The target was thioredoxin domain-containing protein 17.

Target sequence: MVIKHHVEGYDNFRKFIDKFDSKGQVVHVYFCGSKLENGESWCDDCERAKPVIQQELEKADPNSHFVYVEVGDRPTWKDPNCPFRKDPKTKLMVLPTIVRWKCPQRLEGEQCEKPELVNMLFSEED

Starting minibinder sequence: QRTMQEEVFDVLKIAVRQFEGASPEEKENGKRELRKLGRKARRRLIRNQGLSDEEAERYDATVERLEREIAQ

Backbone model:
């Protein structure tokens, strides 16, 4: 099983990721709308993607890292000045988004619901 | 219904978008990364459905065009 991390909000994301040393291991970051009091994200697409991502993570390199990031509540996300949208290292346009950190590989929106694409993102084959 | 090849092209286009406004050095690295991603996806298309010679030629031409878009 991959090494999992959980981060809430932009400031905590930056503190975590800026100090994080993966020691040469792959890092994937999953950006999702924050949880409501019922334990589910306000983002329906994010909730649909979760079981697919969980299934494909079981197949990923156990030395890799997976960072689950709650970006904020719906008003925070919908604000065009949301820092996750503005930061040149994230440039988020849609939720959910999965990236391979410091690499151009990225899945957006409904792509995160497709096991073949999620597996391709997590795979090291060439 | 969307094909897997169409889905792959969307993934490649999203990767290209990450280099808008990038430095020349970042764009050169971006072209290398796009080729790597293009080869990875190509192997998966072959494994899952196969590619005719014509389909492979179009695939490779598309990746090459996207590389040129990074440079612009």
């Amino acid at each position: 099983m991959v090494i999992k991390h959980h981060v809430e909000g932009y400031d905590n994301f930056r503190k975590f990721i800026d100090k994080f040393d993966s020691k040469g291991q792959v890092v994937h970051v999953y950006f999702c709308g924050s949880k409501l009091e019922n334990g589910e994200s306000w983002c329906d697409d994010c909730e649909r993607a979760k079981p697919v991502i969980q299934q494909e993570l079981e197949k990923a390199d156990p030395n890799s890292h997976f960072v689950y990031v709650e970006v904020g509540d719906r008003p925070t996300w919908k604000d065009p000045n949301c820092p996750f949208r503005k930061d040149p290292k994230t440039k988020l346009m849609v939720l959910p988004t999965i990236v391979r950190w410091k690499c151009p590989q990225r899945l957006e929106g409904e792509q995160c619901e497709k096991p073949e694409l999620v597996n391709m993102l997590f795979s090291e084959e060439d | 219904q969307r094909t897997m090849q169409e889905e792959v092209f969307d993934v490649l286009k999203i990767a290209v978008r990450q280099f808008e406004g990038a430095s020349p050095e970042e764009k050169e690295n971006g072209k290398r990364e796009l080729r790597k991603l293009g080869r990875k996806a190509r192997r998966r298309l072959i494994r899952n459905q196969g590619l005719s010679d014509e389909e492979a030629e179009r695939y490779d031409a598309t990746v090459e065009r996207l590389e040129r878009e990074i440079a612009q």

All structures and binding effects described here were predicted, and none were measured.

The first mutant combined V11I, E33K and R47D, which probably impaired binding severely relative to the starting design. On the binder's first helix, V11 had rested against target L117, whereas the bulkier isoleucine met L107 instead. On the second helix, K33 kept its contact with target P104 despite the reversed charge, while D47 lost the salt bridge that arginine had made with target E125. The damage could not be assigned to any one change, and the starting design remained the parent sequence.

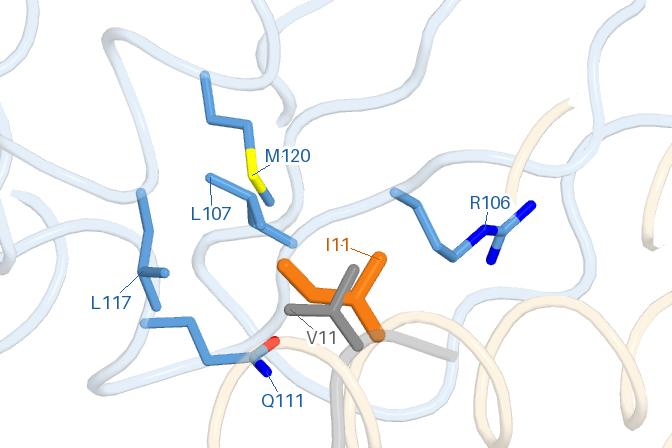
V11I is shown near target L107 and L117, with the old side chain in gray, the new one in orange and target residues in blue. These views use one predicted model apiece and draw its polar contacts as dashes; the text follows the consensus of the predictions, so the two can differ.

The R17Q, E33K, L37F mutant was predicted to bind the target much less avidly than the parent sequence. Binder R17, on the first helix, had lain against target M93 and paired with E108, and the neutral glutamine kept neither contact. K33 hydrogen-bonded to the backbone of target K102, and F37 reached beyond Q105 to M120 and E124. Losing the salt bridge may have outweighed these gains, although E33K, shared with the previous mutant, was also a suspect.

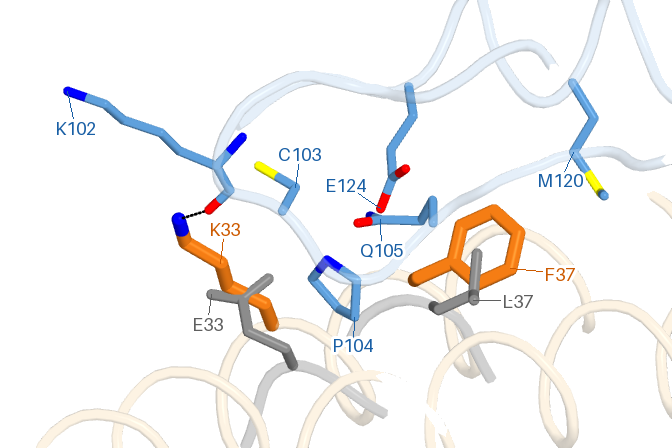
E33K and L37F are shown with target K102, P104, Q105, M120 and E124.

E7Q, L37F and Q49H together appeared to improve binding to the target. Binder position 7 gave up its salt bridge with target K114 but stayed against L117. F37 added contact with target M120, and H49, on the second helix, hydrogen-bonded to E116 where glutamine had found no lasting partner. Binder M4 and V8 also settled against M120. Better cover for this nonpolar methionine may have helped, though no change was isolated. This mutant became the parent sequence.

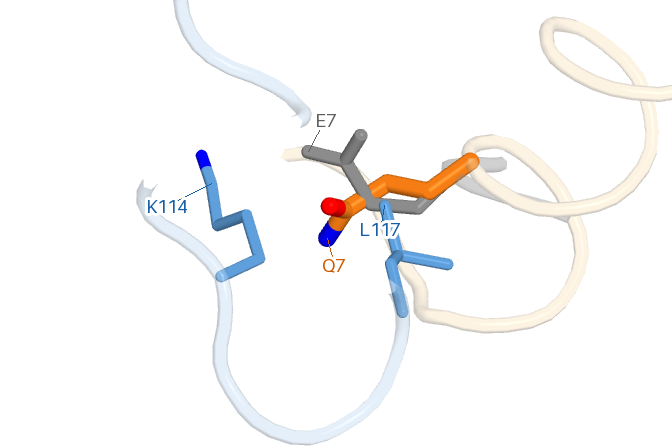
E7Q is shown beside target K114 and L117.

Modelled in complex with the target, the F37S mutant seemed to bind much as the parent sequence did. The phenylalanine had lain across target Q105 and M120, while serine made a hydrogen bond to Q105. That bond may have compensated for the lost packing, and an aromatic ring was evidently not essential here. F37 was retained.

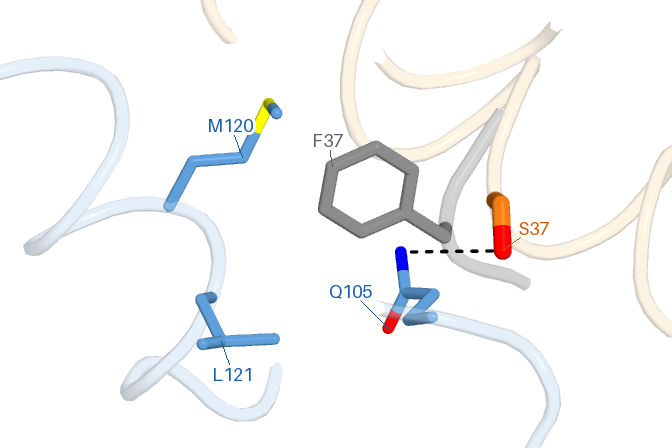
F37S is shown with target Q105, M120 and L121.

The combination of A15G, E26D and L34I was likely a wash. Removing the methyl group at position 15, on the first helix, left the binder only grazing target P104, but I34 moved into contact with that proline from the second helix and may have made up for it. The shorter D26 lost a salt bridge to target K89, and binder V11 shifted from target L117 toward Q105 and R106. None of the changes was kept.

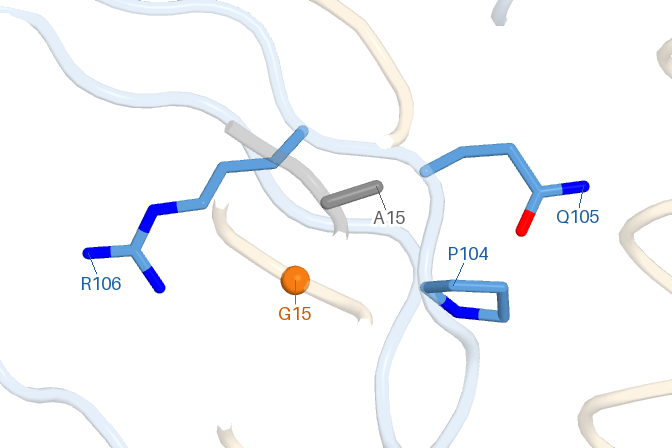
A15G is shown next to target P104, Q105 and R106.

M4K probably weakened binding sharply. Near the start of the first helix, the methionine had fitted against E116, L117 and M120 on a target helix. Lysine scarcely reached E116 and formed no salt bridge with it. Contacts farther along also disappeared, including binder V8 with target M120 and binder Q18 with the K91 backbone. A charged group was presumably hard to accommodate beside the target's leucine and methionine, and the change was discarded.

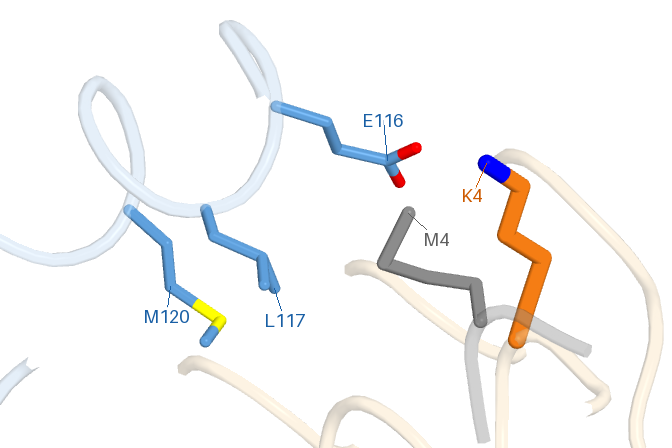
M4K is shown with target E116, L117 and M120.

The M4Q, N29R, R47T mutant was expected to bind about as well as the parent sequence, which stayed in place. Glutamine at position 4 held on to target E116 but not L117 or M120, while binder A41 picked up contact with M120. R29 lost the asparagine's hydrogen bond to the target K102 backbone, and T47 lost a salt bridge to D126. The tolerance of glutamine suggested that lysine had suffered from its charge more than from the absence of methionine.

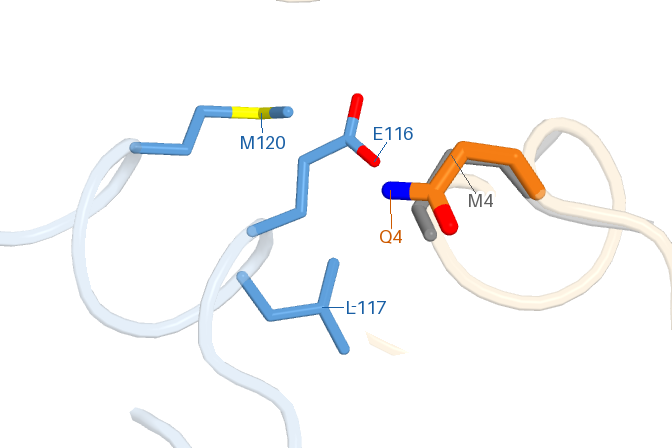
M4Q is shown near target E116, L117 and M120.

M4Q, Q7E and E26L together appeared to impair binding badly. This time Q4 hardly reached target E116, and E7 regained the salt bridge with K114 but left L117. L26 traded the salt bridge with target K89 for contact with K102, and binder H49 lost its hydrogen bond to E116. Since M4Q had been tolerated in other company, withdrawing positions 4 and 7 from L117 at once was a plausible cause, though E26L could not be excluded. The mutant was dropped.

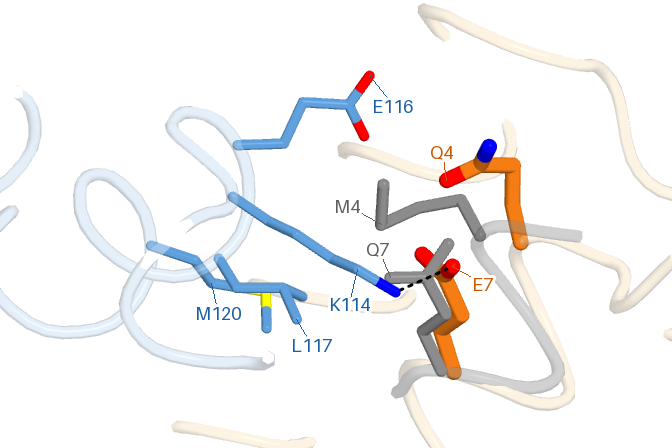
M4Q and Q7E are shown with target K114, E116, L117 and M120.

In the modelled complex, the R47M mutant was seemingly no different as a binder, and it was not adopted. Methionine could not replace the arginine's salt bridge with target D126, and binder R44 switched from D126 to E125. Ion pairs with the target's acidic tail seemed to be worth little, perhaps because the tail was mobile and exposed to water.

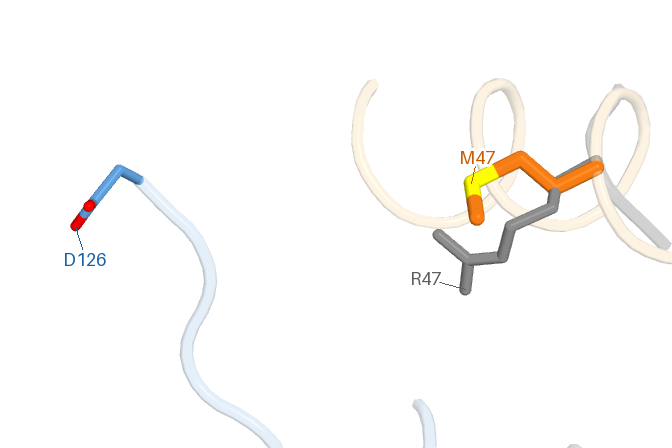
R47M is shown beside target D126.

A15M was likely an improvement. Alanine had touched only target P104, whereas the longer methionine lay against both P104 and Q105 in the same loop. Binder N48 also gained a hydrogen bond to target E116, and E26 lost its pairing with K89. As the only change, A15M could take the credit, probably because its flexible, nonpolar side chain filled space that alanine had left open. This mutant became the parent sequence.

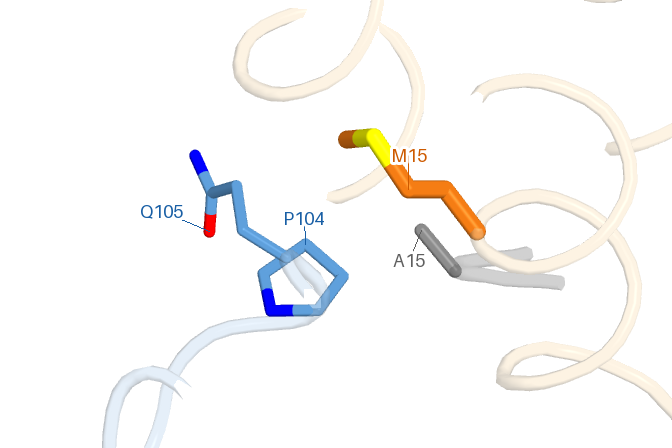
A15M is shown against target P104 and Q105.

R44H probably made no difference to binding and was not carried forward. From the second helix, the arginine had hydrogen-bonded to target N119 and S123, touched M120 and paired with D126. Histidine kept the M120 contact and hydrogen-bonded to E116 instead, suggesting that one set of polar partners could stand in for another.

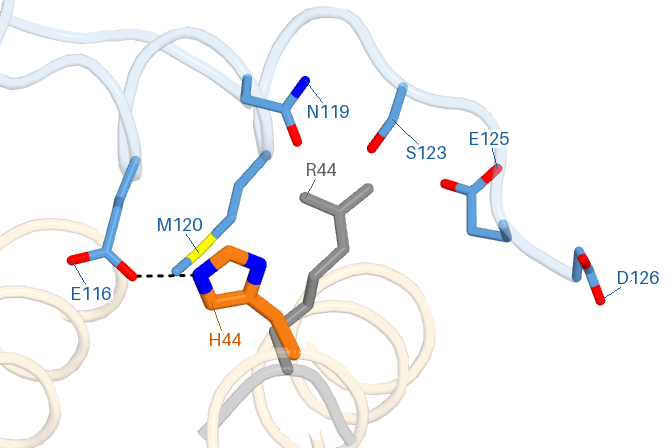
R44H is shown with target E116, N119, M120, S123 and D126.

The Q7R, V11Q, K40E mutant was predicted to bind less avidly than the parent sequence and was set aside. R7 paired with target E110 but brought its positive charge close to K114. Q11 kept contact with target L107 and lost L117, placing a polar amide where valine had suited both leucines. E40 gave up the lysine's hydrogen bonds to the backbone of target M120 and S123, which a carboxylate cannot donate. Any of these could have contributed.

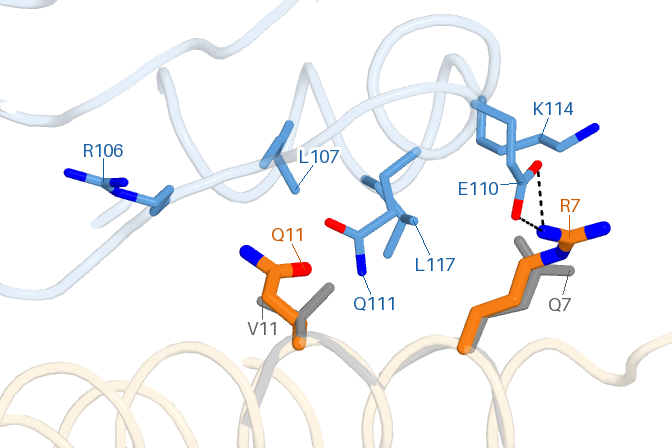
V11Q and Q7R are shown with target L107, E110, K114 and L117.

I14V, A41L and R43E together appeared to have no effect on binding, and the parent sequence stood. On the first helix, the smaller V14 still reached R106 and E108 on a target strand. On the second, L41 made firmer contact with target M120 than alanine had, while E43 lost contact with D126. Either the effects were all small or they cancelled.

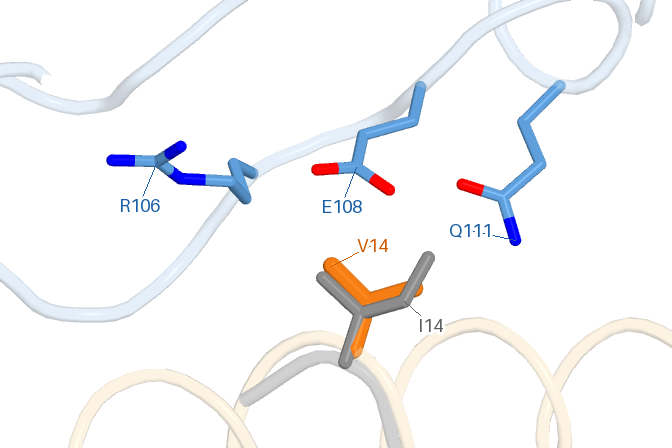
I14V is shown beside target R106, E108 and Q111.

Modelled with the target, the V8I, K13R, R44N mutant seemed to bind on a par with the parent sequence and did not replace it. I8 met target M120 as valine had, and position 13 had no lasting partner with either basic residue. N44 lay against target E116 and M120 without the arginine's hydrogen bonds or salt bridge, further evidence that those were dispensable.

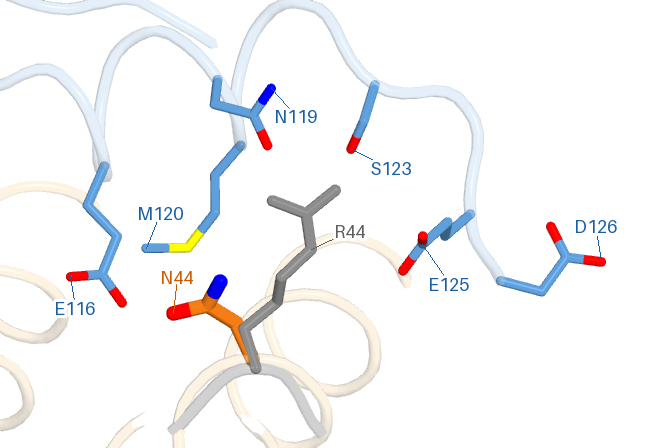
R44N is shown with target E116, N119, M120, S123 and D126.

The set of Q7W, K40M and H49Y was likely neutral overall and was not kept. Tryptophan spread across target E110, Q111, K114 and L117, where glutamine had made only glancing contact. M40 exchanged backbone hydrogen bonds for packing against target M120 and S123, and removed a positive charge from near R100. Y49 stayed against target E116 without the histidine's hydrogen bond. Added packing may simply have balanced the lost polar contacts.

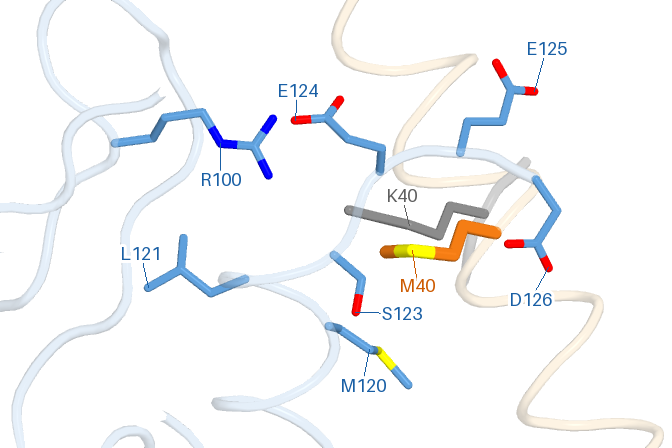
K40M is shown near target R100, M120 and S123.

Q7N, V8S and K40L together probably left binding unchanged, so the parent sequence was retained. N7 hydrogen-bonded to target K114 and touched L117, while the small, polar S8 largely withdrew from M120. L40 rested on target M120 without the lysine's hydrogen bonds. As with methionine at this position, relief from the repulsion with target R100 may have offset their loss.

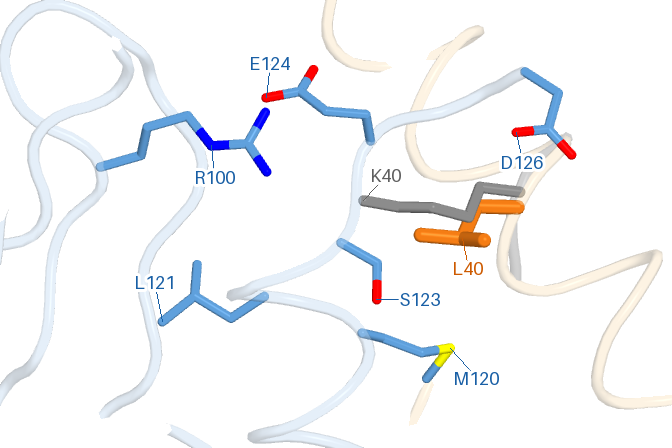
K40L is shown with target R100, M120 and S123.

The E33V, R43E, R44K mutant was expected to bind about as avidly as the parent sequence and was not taken further. V33 remained against target P104 but lost a hydrogen bond to Q105, so the acid was apparently not required. E43 again lost contact with target D126. K44 preserved the hydrogen bonds to target N119 and S123 and the contact with M120, giving up only the salt bridge to D126.

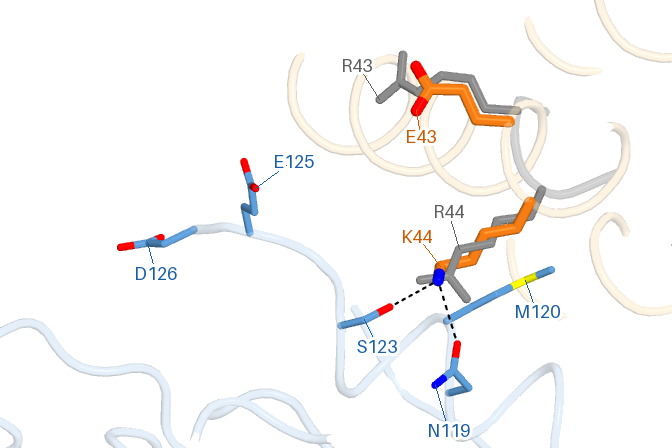
R44K and R43E are shown with target N119, M120, S123, E125 and D126.

V8I alone appeared to have no effect on binding and was not adopted. Both branched, nonpolar side chains sat against target M120, and binder M4 lost its contact with L117 in the mutant. The extra carbon seemed to offer no net gain.

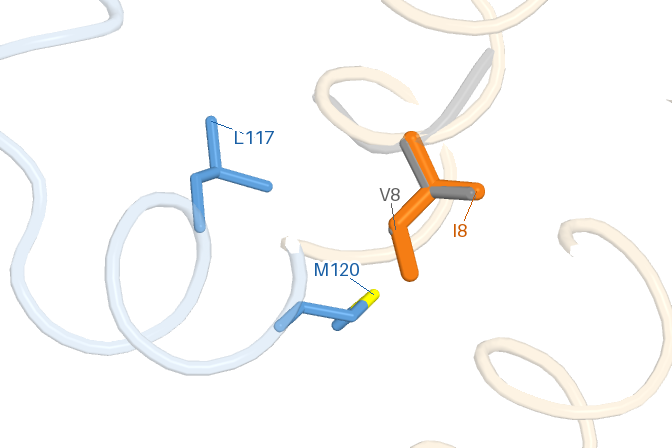
V8I is shown beside target L117 and M120.

In its modelled complex, the I14Q mutant seemed neither a stronger nor a weaker binder. Isoleucine had lain against target R106 and E108. Glutamine kept the E108 contact and hydrogen-bonded to the R106 backbone and to Q111, while binder R17 lost contact with target M93. This polar stretch of the target apparently accepted either packing or hydrogen bonding, and I14 was retained.

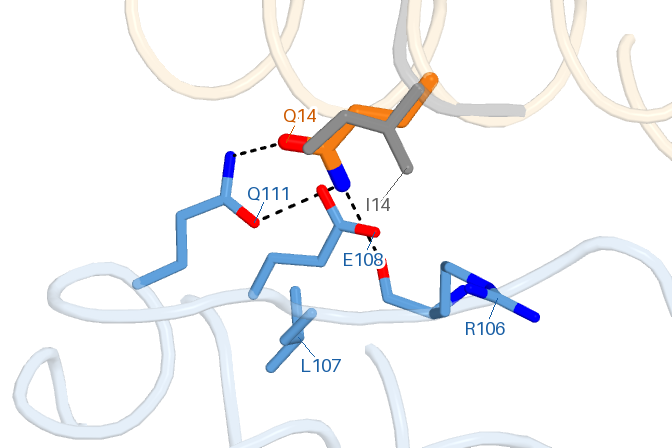
I14Q is shown with target R106, L107, E108 and Q111.

The best design overall carried E7Q, A15M, L37F and Q49H. It was predicted to bind far better than the starting design, and its interface was modelled with confidence.

Final minibinder sequence: QRTMQEQVFDVLKIMVRQFEGASPEEKENGKRELRKFGRKARRRLIRNHGLSDEEAERYDATVERLEREIAQ

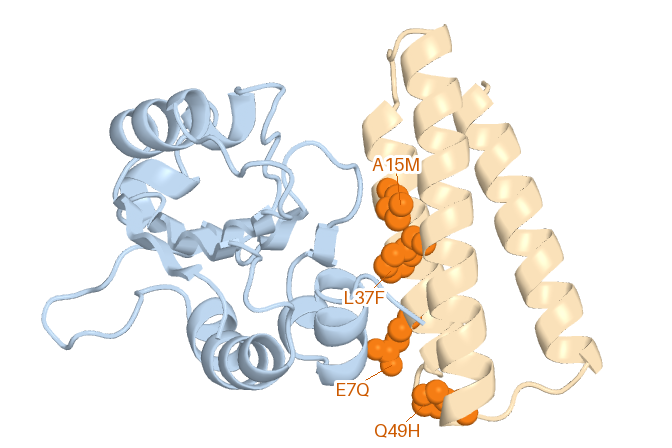
The whole final complex is shown with the target in pale blue, the binder in pale orange and the side chains that differ from the start as orange spheres.

The predictions favored a binder that covered two areas of the target. One was the nonpolar surface of L107, L117 and M120, met by binder M4, V8 and V11, with F37 joining from the second helix. The other was the P104 and Q105 loop, met by binder M15, F19, E33 and F37. Methionine at position 15 was the only change shown to help on its own. The models also supported keeping methionine at 4, a small nonpolar residue at 11 and an uncharged one at 7. Around these, binder R17 paired with target E108, Q18 hydrogen-bonded to R106 and the K91 backbone, and H49 to E116, though none was tested singly.

Positions 8, 14, 37 and 44 accepted alternatives of different size or polarity, position 40 accepted nonpolar residues, and salt bridges to the target's acidic tail seemed expendable. The predictions argued most clearly against lysine at position 4. More tentatively, because these changes came only in combinations, they disfavored a charge at 7, replacing V11 or R17, lysine at 33 and an acid at 40.